Engineer: The target is a bacterial PD(D/E)XK endonuclease domain-containing protein.

Target sequence: MLTLRHFRKIEKEIKGLKKCQSIYSRKKNALCYKLSKMGTQHRANAIERMIRDYLITMGNRVDYFGGNHSYDMVVNGKKVEVKSSLAQPISGKKYRYRFQNIKSGYFHEIILVFVTPKGIKIKRMNKNRLENQIRYAKCYSNGKTLELKELAA

Starting minibinder: DDDEFEVYVDLDEDPFDALLRQLKQLRKVYERLQRSEPGSKRAKRLRRRIRRIVRAMLFQIVIMAYNGIISVAAARRLSEQLRPFLDL

Folding the sequences together gives this model.
């Protein structure tokens, strides 16, 4: 049973952790900066592992293959591909994102990871929704490229 | 039953303050759910809102552990206490 006691316990733990951290200041955006400085393959691998851990934390059963398969992981029996993009600034306070080498026949779901200077956005969608979004995407020999433009967070 | 979701974590905000704000919001929505008719459209909408809040909190916690701001053990303890809200 979830109760007000649960909320108070969680609150006390967060406040206690904050109190300990206040003695040792840390940069809030170190992760996004570190990701931006990695080479493309290293960044993709780091993000895949972060997504794996996130899904496990939410209670999913995850089998991670790390590039040894046509898809990155199996989540509760579904084949899942993870694609990431750094935000590229464009006019109008917008970011452009590019998700390359999408081969929708190889997986059931995709997780798109949007890395920005201020934060990280995740968008998980099934194959049908993905196919609607990439219907008009440019097709290359190794898959489609999905280009998205969004207002800067 | 859909596994689809979208979540954003703002990493310029103090992560502890973000978690406390989200916890307060989570409690408010949970209390509204408890007052709603089981099986109603309102109850379904409130459960989706709870899941959205918790997904963002769990992502924030994972990032905090990756940045070394909290230990893996602390991240696990917080996450275990929040995860049940995904199954309401």
């Amino acid at each position: 049973m979830l109760t007000l006691r649960h909320f108070r316990k969680i609150e006390k733990e967060i406040k206690g952790l904050k109190k300990c951290q206040s003695i040792y200041s840390r940069k809030k955006n170190a992760l996004c900066y570190k990701l931006s400085k990695m080479g493309t393959q290293h960044r993709a691998n780091a993000i895949e592992r972060m997504i794996r851990d996130y899904l496990i934390t939410m209670g999913n059963r995850v089998d991670y293959f790390g590039g040894n398969h046509s898809y990155d992981m199996v989540v509760n029996g579904k084949k899942v591909e993870v694609k990431s993009s750094l935000a590229q600034p464009i006019s109008g306070k917008k970011y452009r994102y590019r998700f390359q080498n999408i081969k929708s026949g190889y997986f059931h779901e995709i997780i798109l990871v949007f890395v920005t200077p201020k934060g990280i956005k995740i968008k998980r969608m099934n194959k049908n929704r993905l196919e609607n979004q990439i219907r008009y995407a440019k097709c290359y020999s190794n898959g489609k490229t999905l280009e998205l433009k969004e207002l800067a967070a | 039953d859909d596994d689809e979701f979208e979540v954003y974590v703002d990493l310029d905000e103090d992560p502890f303050d973000a978690l406390l704000r989200q916890l307060k919001q989570l409690r408010k929505v949970y209390e509204r759910l408890q007052r709603s008719e089981p099986g109603s459209k309102r109850a379904k909408r409130l459960r989706r809102r709870i899941r959205r809040i918790v997904r963002a909190m769990l992502f924030q916690i994972v990032i905090m552990a990756y940045n070394g701001i909290i230990s893996v053990a602390a991240a696990r303890r917080l996450s275990e206490q929040l995860r049940p809200f995904l199954d309401l």

Analyst: All structures and binding effects here are computed, not measured.

Engineer: Is the binder mutation Y30F likely to strengthen binding?

Analyst: No, it is predicted to be neutral, so the starting design stays. In helix 1, Y30 hydrogen-bonds to the backbone of target L2. Phenylalanine loses that bond but still rests against target L2 and F7, suggesting the hydroxyl is dispensable.

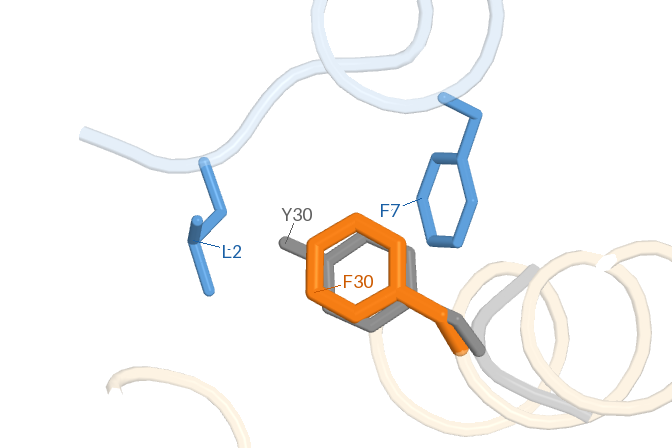
Y30F beside target L2 and F7, with the old side chain gray, the new one orange and target residues blue. Each close-up shows one of several predicted models, with close polar atoms joined by dashes; the text counts only contacts that most of the models share.

Engineer: Does F16P retain, exceed or fall short of the running best's binding?

Analyst: It exceeds it in the prediction and is carried forward. Proline keeps the contacts with target L17, K18 and Q21 but gives up I14, while binder D14 gains a hydrogen bond to target Q21. Proline often suits a helix's first turn, so it may steady the start of helix 1.

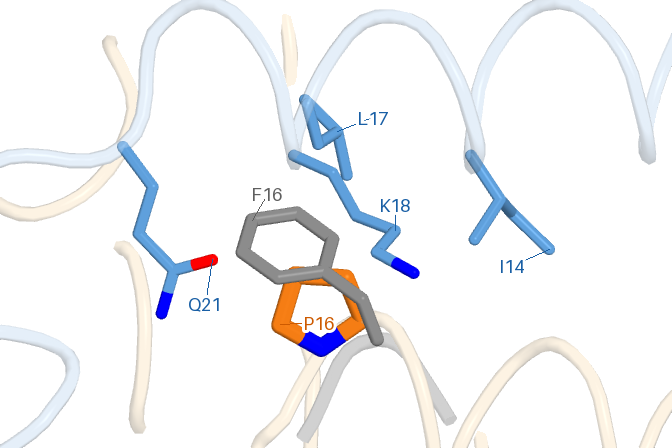
F16P beside target I14, L17, K18 and Q21.

Engineer: How would you characterise the effect of V9T, D10I and F59L together?

Analyst: Unfavourable: predicted binding suffers, and they are dropped. In helix 2, leucine still reaches target Y54 and I122, but not M50 and I120 as F59 does. On the binder's strand, T9 keeps the backbone bond to target I120, and I10 makes no lasting contact. Lost bulk at 59 is a plausible cause, though it is not isolated.

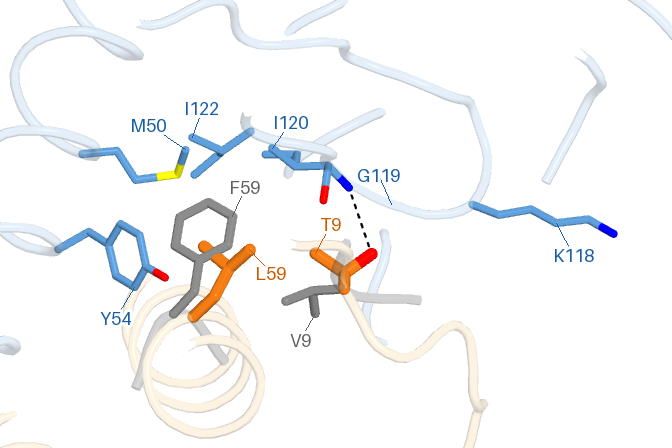
F59L and V9T with target M50, Y54, I120 and I122.

Engineer: Is F5V predicted to improve on the running best?

Analyst: No, it is a large step backward, so F5 stays. This strand residue lays its ring against target Y54, M58 and R124. Valine preserves only the backbone bond to R124, which suggests that strand pairing needs side-chain support here.

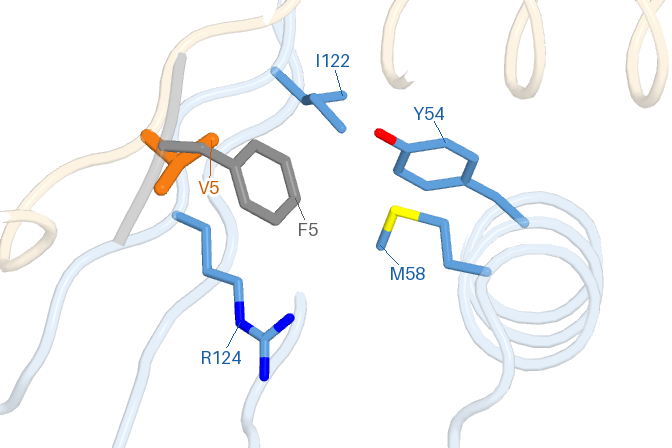
F5V beside target Y54, M58, I122 and R124.

Engineer: Would Q81M with F85W strengthen the binder's grip?

Analyst: No, predicted binding stays roughly where it is, and neither is kept. In helix 3, methionine replaces Q81's hydrogen bond to target E13 with simple contact and loses the backbone bond to target H6. The larger ring at 85 meets the same target residues, L2 and F7.

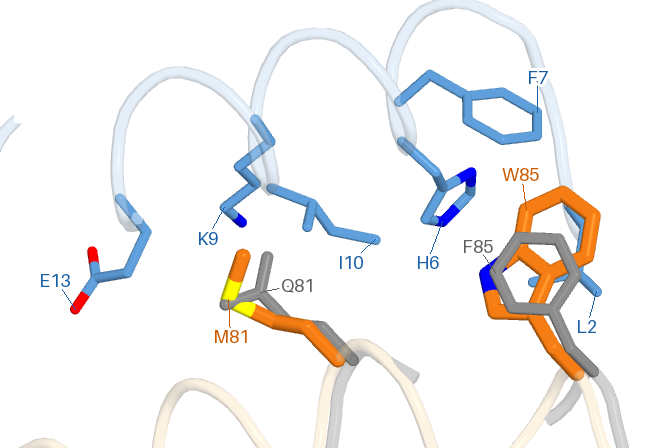
Q81M and F85W with target L2, H6, F7 and E13.

Engineer: Would L20S bind more weakly than the running best, or more strongly?

Analyst: Probably neither; they are predicted to be roughly equal, and L20 stays. Leucine in helix 1 lies against target E11, I14 and K15, whereas serine only grazes I14 and K18. The leucine's contacts apparently contribute little.

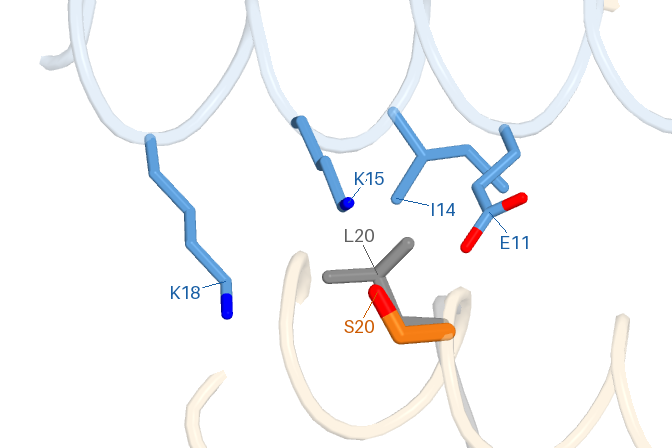
L20S beside target E11, I14, K15 and K18.

Engineer: With P16 in place, is Y30F likely to strengthen binding?

Analyst: No, the prediction is neutral, and Y30 stays. The ring adds a contact with target L4 and loses the hydrogen bond to target L2, seemingly an even trade.

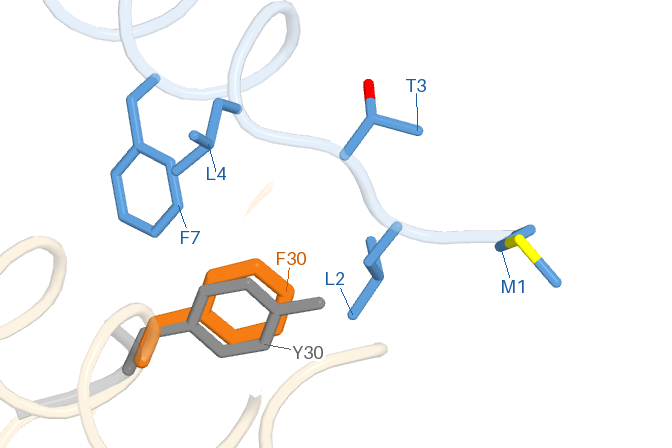
Y30F beside target L2, L4 and F7.

Engineer: Does combining R27Q, Y30F and L82R retain, exceed or fall short of the running best's binding?

Analyst: It is predicted to fall short and is dropped. Binder Q27 still touches target F7, and Y30F alone is neutral, so suspicion falls on R27Q or L82R. The latter puts a charge from helix 3 against hydrophobic target I10 and I14, which may be costly. Binder L58 and V62 also lose contact with target T57.

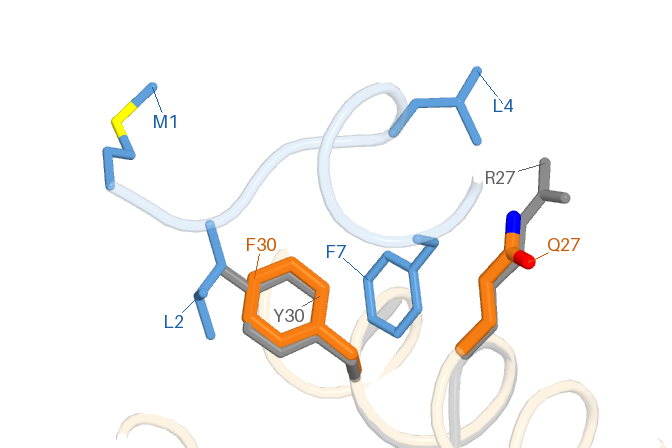
Y30F and R27Q with target L2, L4 and F7.

Engineer: What is the effect of L23M on binding?

Analyst: Neutral: computed binding is unaltered, and L23 stays. Both side chains reach from helix 1 to target F7, I10, E11 and I14, so a similarly sized hydrophobic residue seems to serve equally well.

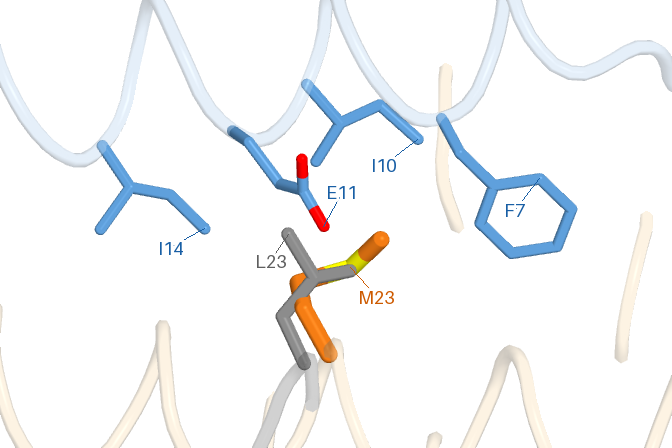
L23M beside target F7, I10, E11 and I14.

Engineer: Is the variant with P16L, Q81I and L88F predicted to be an improvement?

Analyst: No, it is a step backward, and none is kept. Binder positions 16 and 88 keep their partners, but I81 loses the hydrogen bonds to target H6 and E13. Since M81 loses those too in a neutral step, removal of the helpful proline is the likelier explanation, though unproven. The bond from binder D14 to target Q21 also disappears.

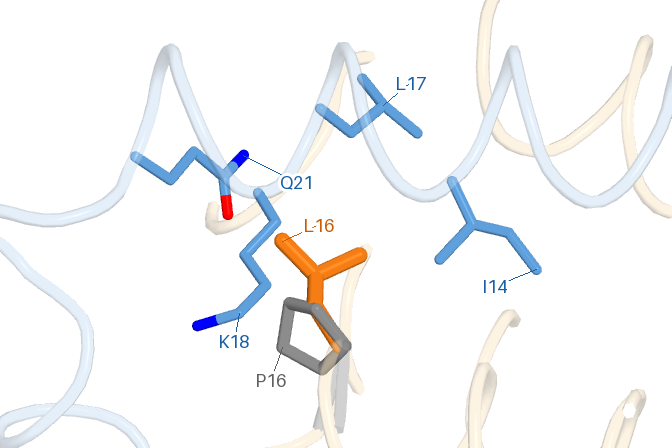
P16L beside target I14, L17, K18 and Q21.

Engineer: Would L58A with I70F strengthen the grip?

Analyst: No, the modelled grip is far weaker, and both are dropped. In helix 2, A58 loses target T57, keeps M58 and picks up Y54, while binder F5 loses contact with target M58. In the loop, F70 touches target L17 just as isoleucine does. Looser packing around helix 2 could be responsible, but the bulkier loop residue cannot be excluded.

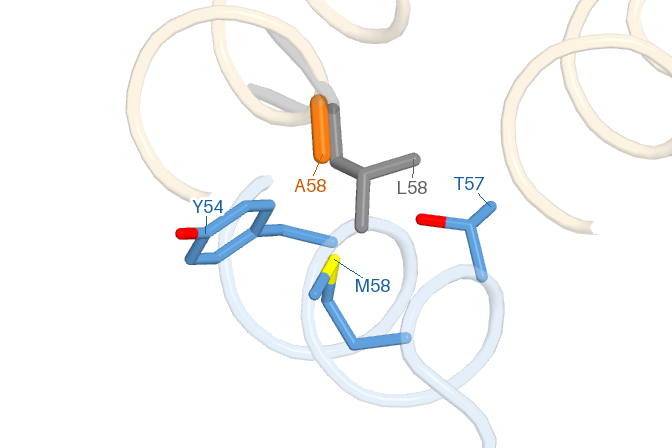
L58A beside target Y54, T57 and M58.

Engineer: Would D12Y with L19F bind more weakly or more strongly?

Analyst: Probably neither; expected binding is about equal, so the running best stands. In the loop after the strand, Y12 exchanges a hydrogen bond to target N29 for contact with K28, keeping its backbone bond to K118. In helix 1, F19 reaches target I10 as well as I14, without a net benefit for the pair.

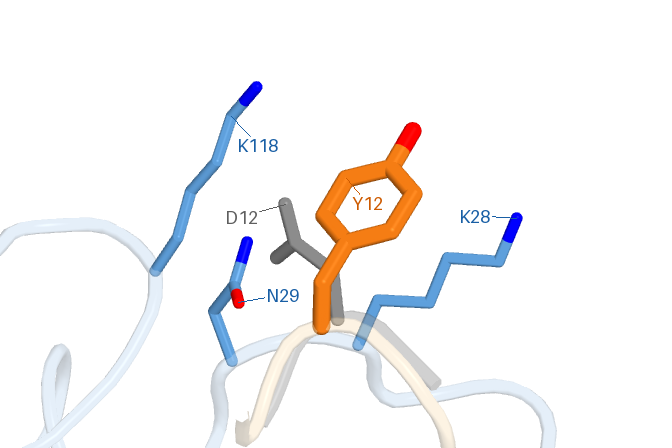
D12Y beside target K28, N29 and K118.

Engineer: Is Q81H likely to strengthen binding?

Analyst: No, it is predicted to be neutral and is not kept. Histidine stays against target K9 and I10 and leans on H6, but loses the hydrogen bond to E13. That bond does not appear essential.

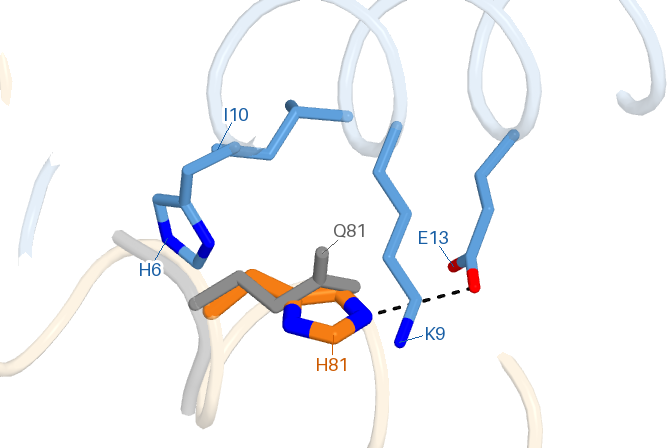
Q81H beside target H6, K9, I10 and E13.

Engineer: Does combining D14K, L20E and F59Y retain, exceed or fall short of the running best's binding?

Analyst: It falls far short in the prediction and is dropped. The binder cannot be placed reliably, so there are no new contacts to explain why. The mutations alter a loop residue that bonds to target Q21, put a charge in helix 1 near target E11 and I14, and add a hydroxyl where F59 meets target M50, Y54, I120 and I122. Any of these could contribute.

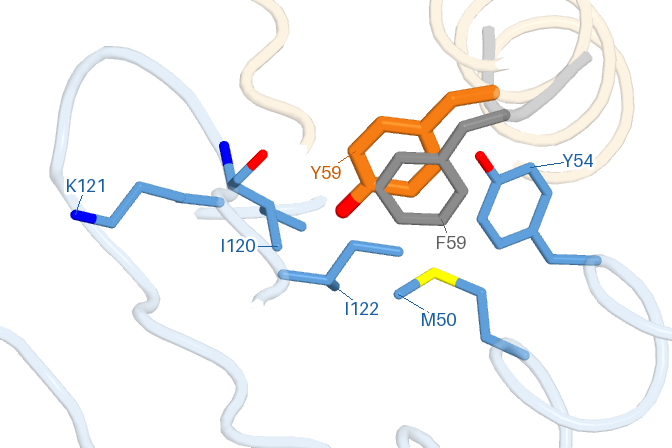
F59Y with target M50, Y54, I120 and I122.

Engineer: How would you characterise F5Y with Q81K?

Analyst: Favourable: predicted binding improves, and both are carried forward. Y5 gives up target Y54 and M58 but keeps its packing and backbone bond with R124, adding another hydrogen bond to it. Valine lacks that packing, so a ring against R124 may be what matters. K81 turns a hydrogen bond with target E13 into a salt bridge. Either mutation, or both, could account for the gain.

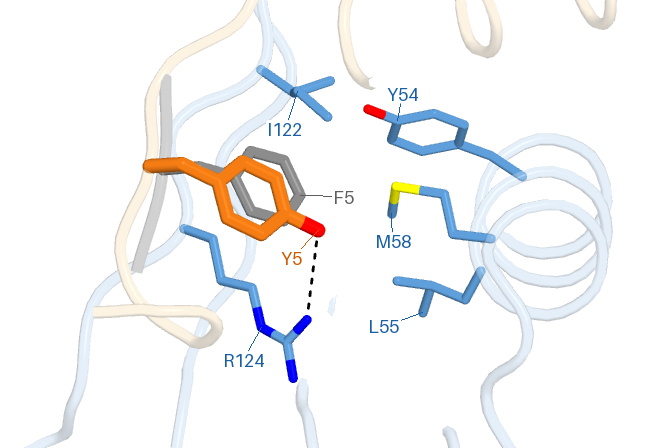
F5Y beside target Y54, M58 and R124.

Engineer: Are E4Q, Y8E and R77S together predicted to improve on the running best?

Analyst: Yes, they are an improvement, and all are kept. On the strand, Q4 still touches target N126 but loses its hydrogen bonds there and the salt bridge to R129. E8 retains only target K121, whose charge it complements. In helix 3, S77 hydrogen-bonds to target E13 in place of a salt bridge. These are mostly losses, so the contacts do not readily explain the gain.

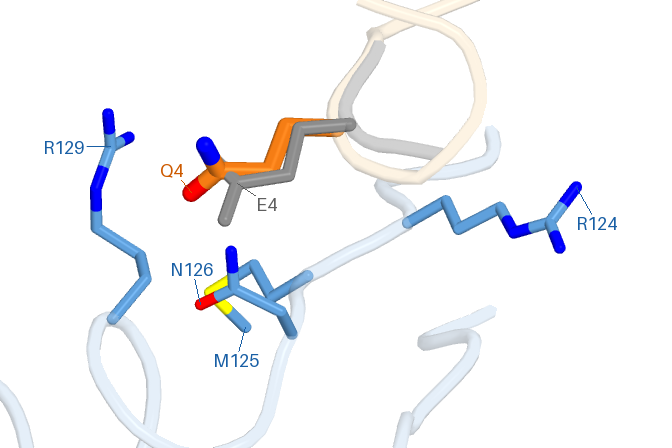
E4Q beside target R124, M125, N126 and R129.

Engineer: On this background, would Y30F strengthen the grip?

Analyst: No, modelled binding hardly moves, and Y30 stays. Here tyrosine touches only target F7. Phenylalanine adds target L2, apparently to little effect.

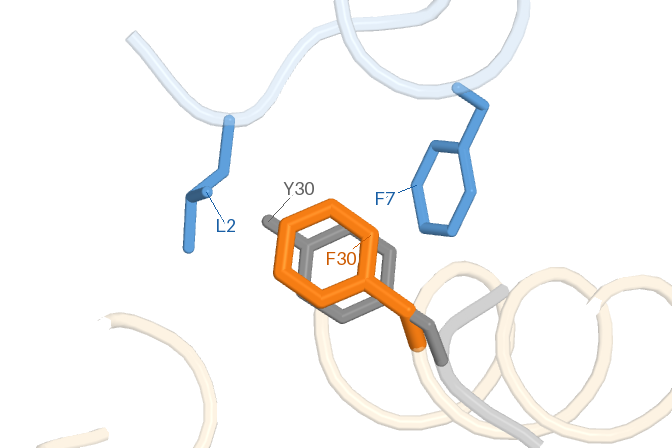
Y30F beside target L2 and F7.

Engineer: Which design is best overall?

Analyst: The one carrying E4Q, F5Y, Y8E, F16P, R77S and Q81K. It is predicted to bind far better than the start, with a confidently modelled interface.

Final sequence: DDDQYEVEVDLDEDPPDALLRQLKQLRKVYERLQRSEPGSKRAKRLRRRIRRIVRAMLFQIVIMAYNGIISVAAARSLSEKLRPFLDL

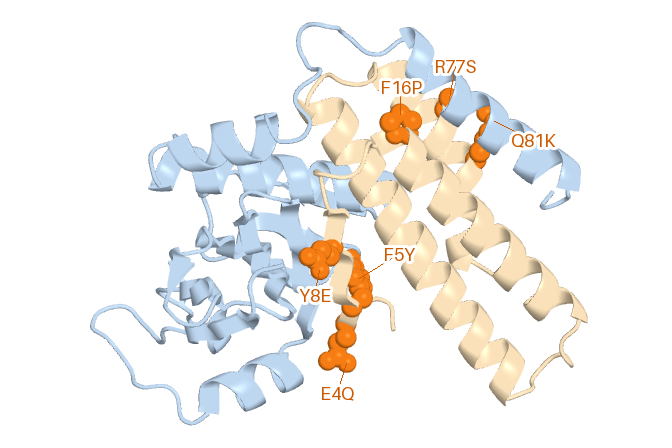
The final complex, with the target pale blue, the binder pale orange and side chains that differ from the start as orange spheres.

Engineer: What does this target want from a binder?

Analyst: The predictions favour a strand whose positions 5, 7 and 9 pair with the backbone of target R124, I122 and I120, with an aromatic residue at 5. They also favour proline at 16 to begin helix 1. Lysine at 81 and serine at 77, both facing target E13, belong to favoured combinations, as do binder Q4 and E8, but none is tested alone.

Hydrophobic binder residues cover two target surfaces: L58 and F59 sit around target Y54, T57 and M58, while L23 and L82 meet target I10. Combinations that shrink 58, replace F59, enlarge 70 or put a charge at 82 are predicted to bind worse, so those mutations are best avoided, although individual blame is uncertain. The clearest one to avoid is valine at 5. Serine at 20, methionine at 23 and phenylalanine at 30 are tolerated but bring no predicted gain.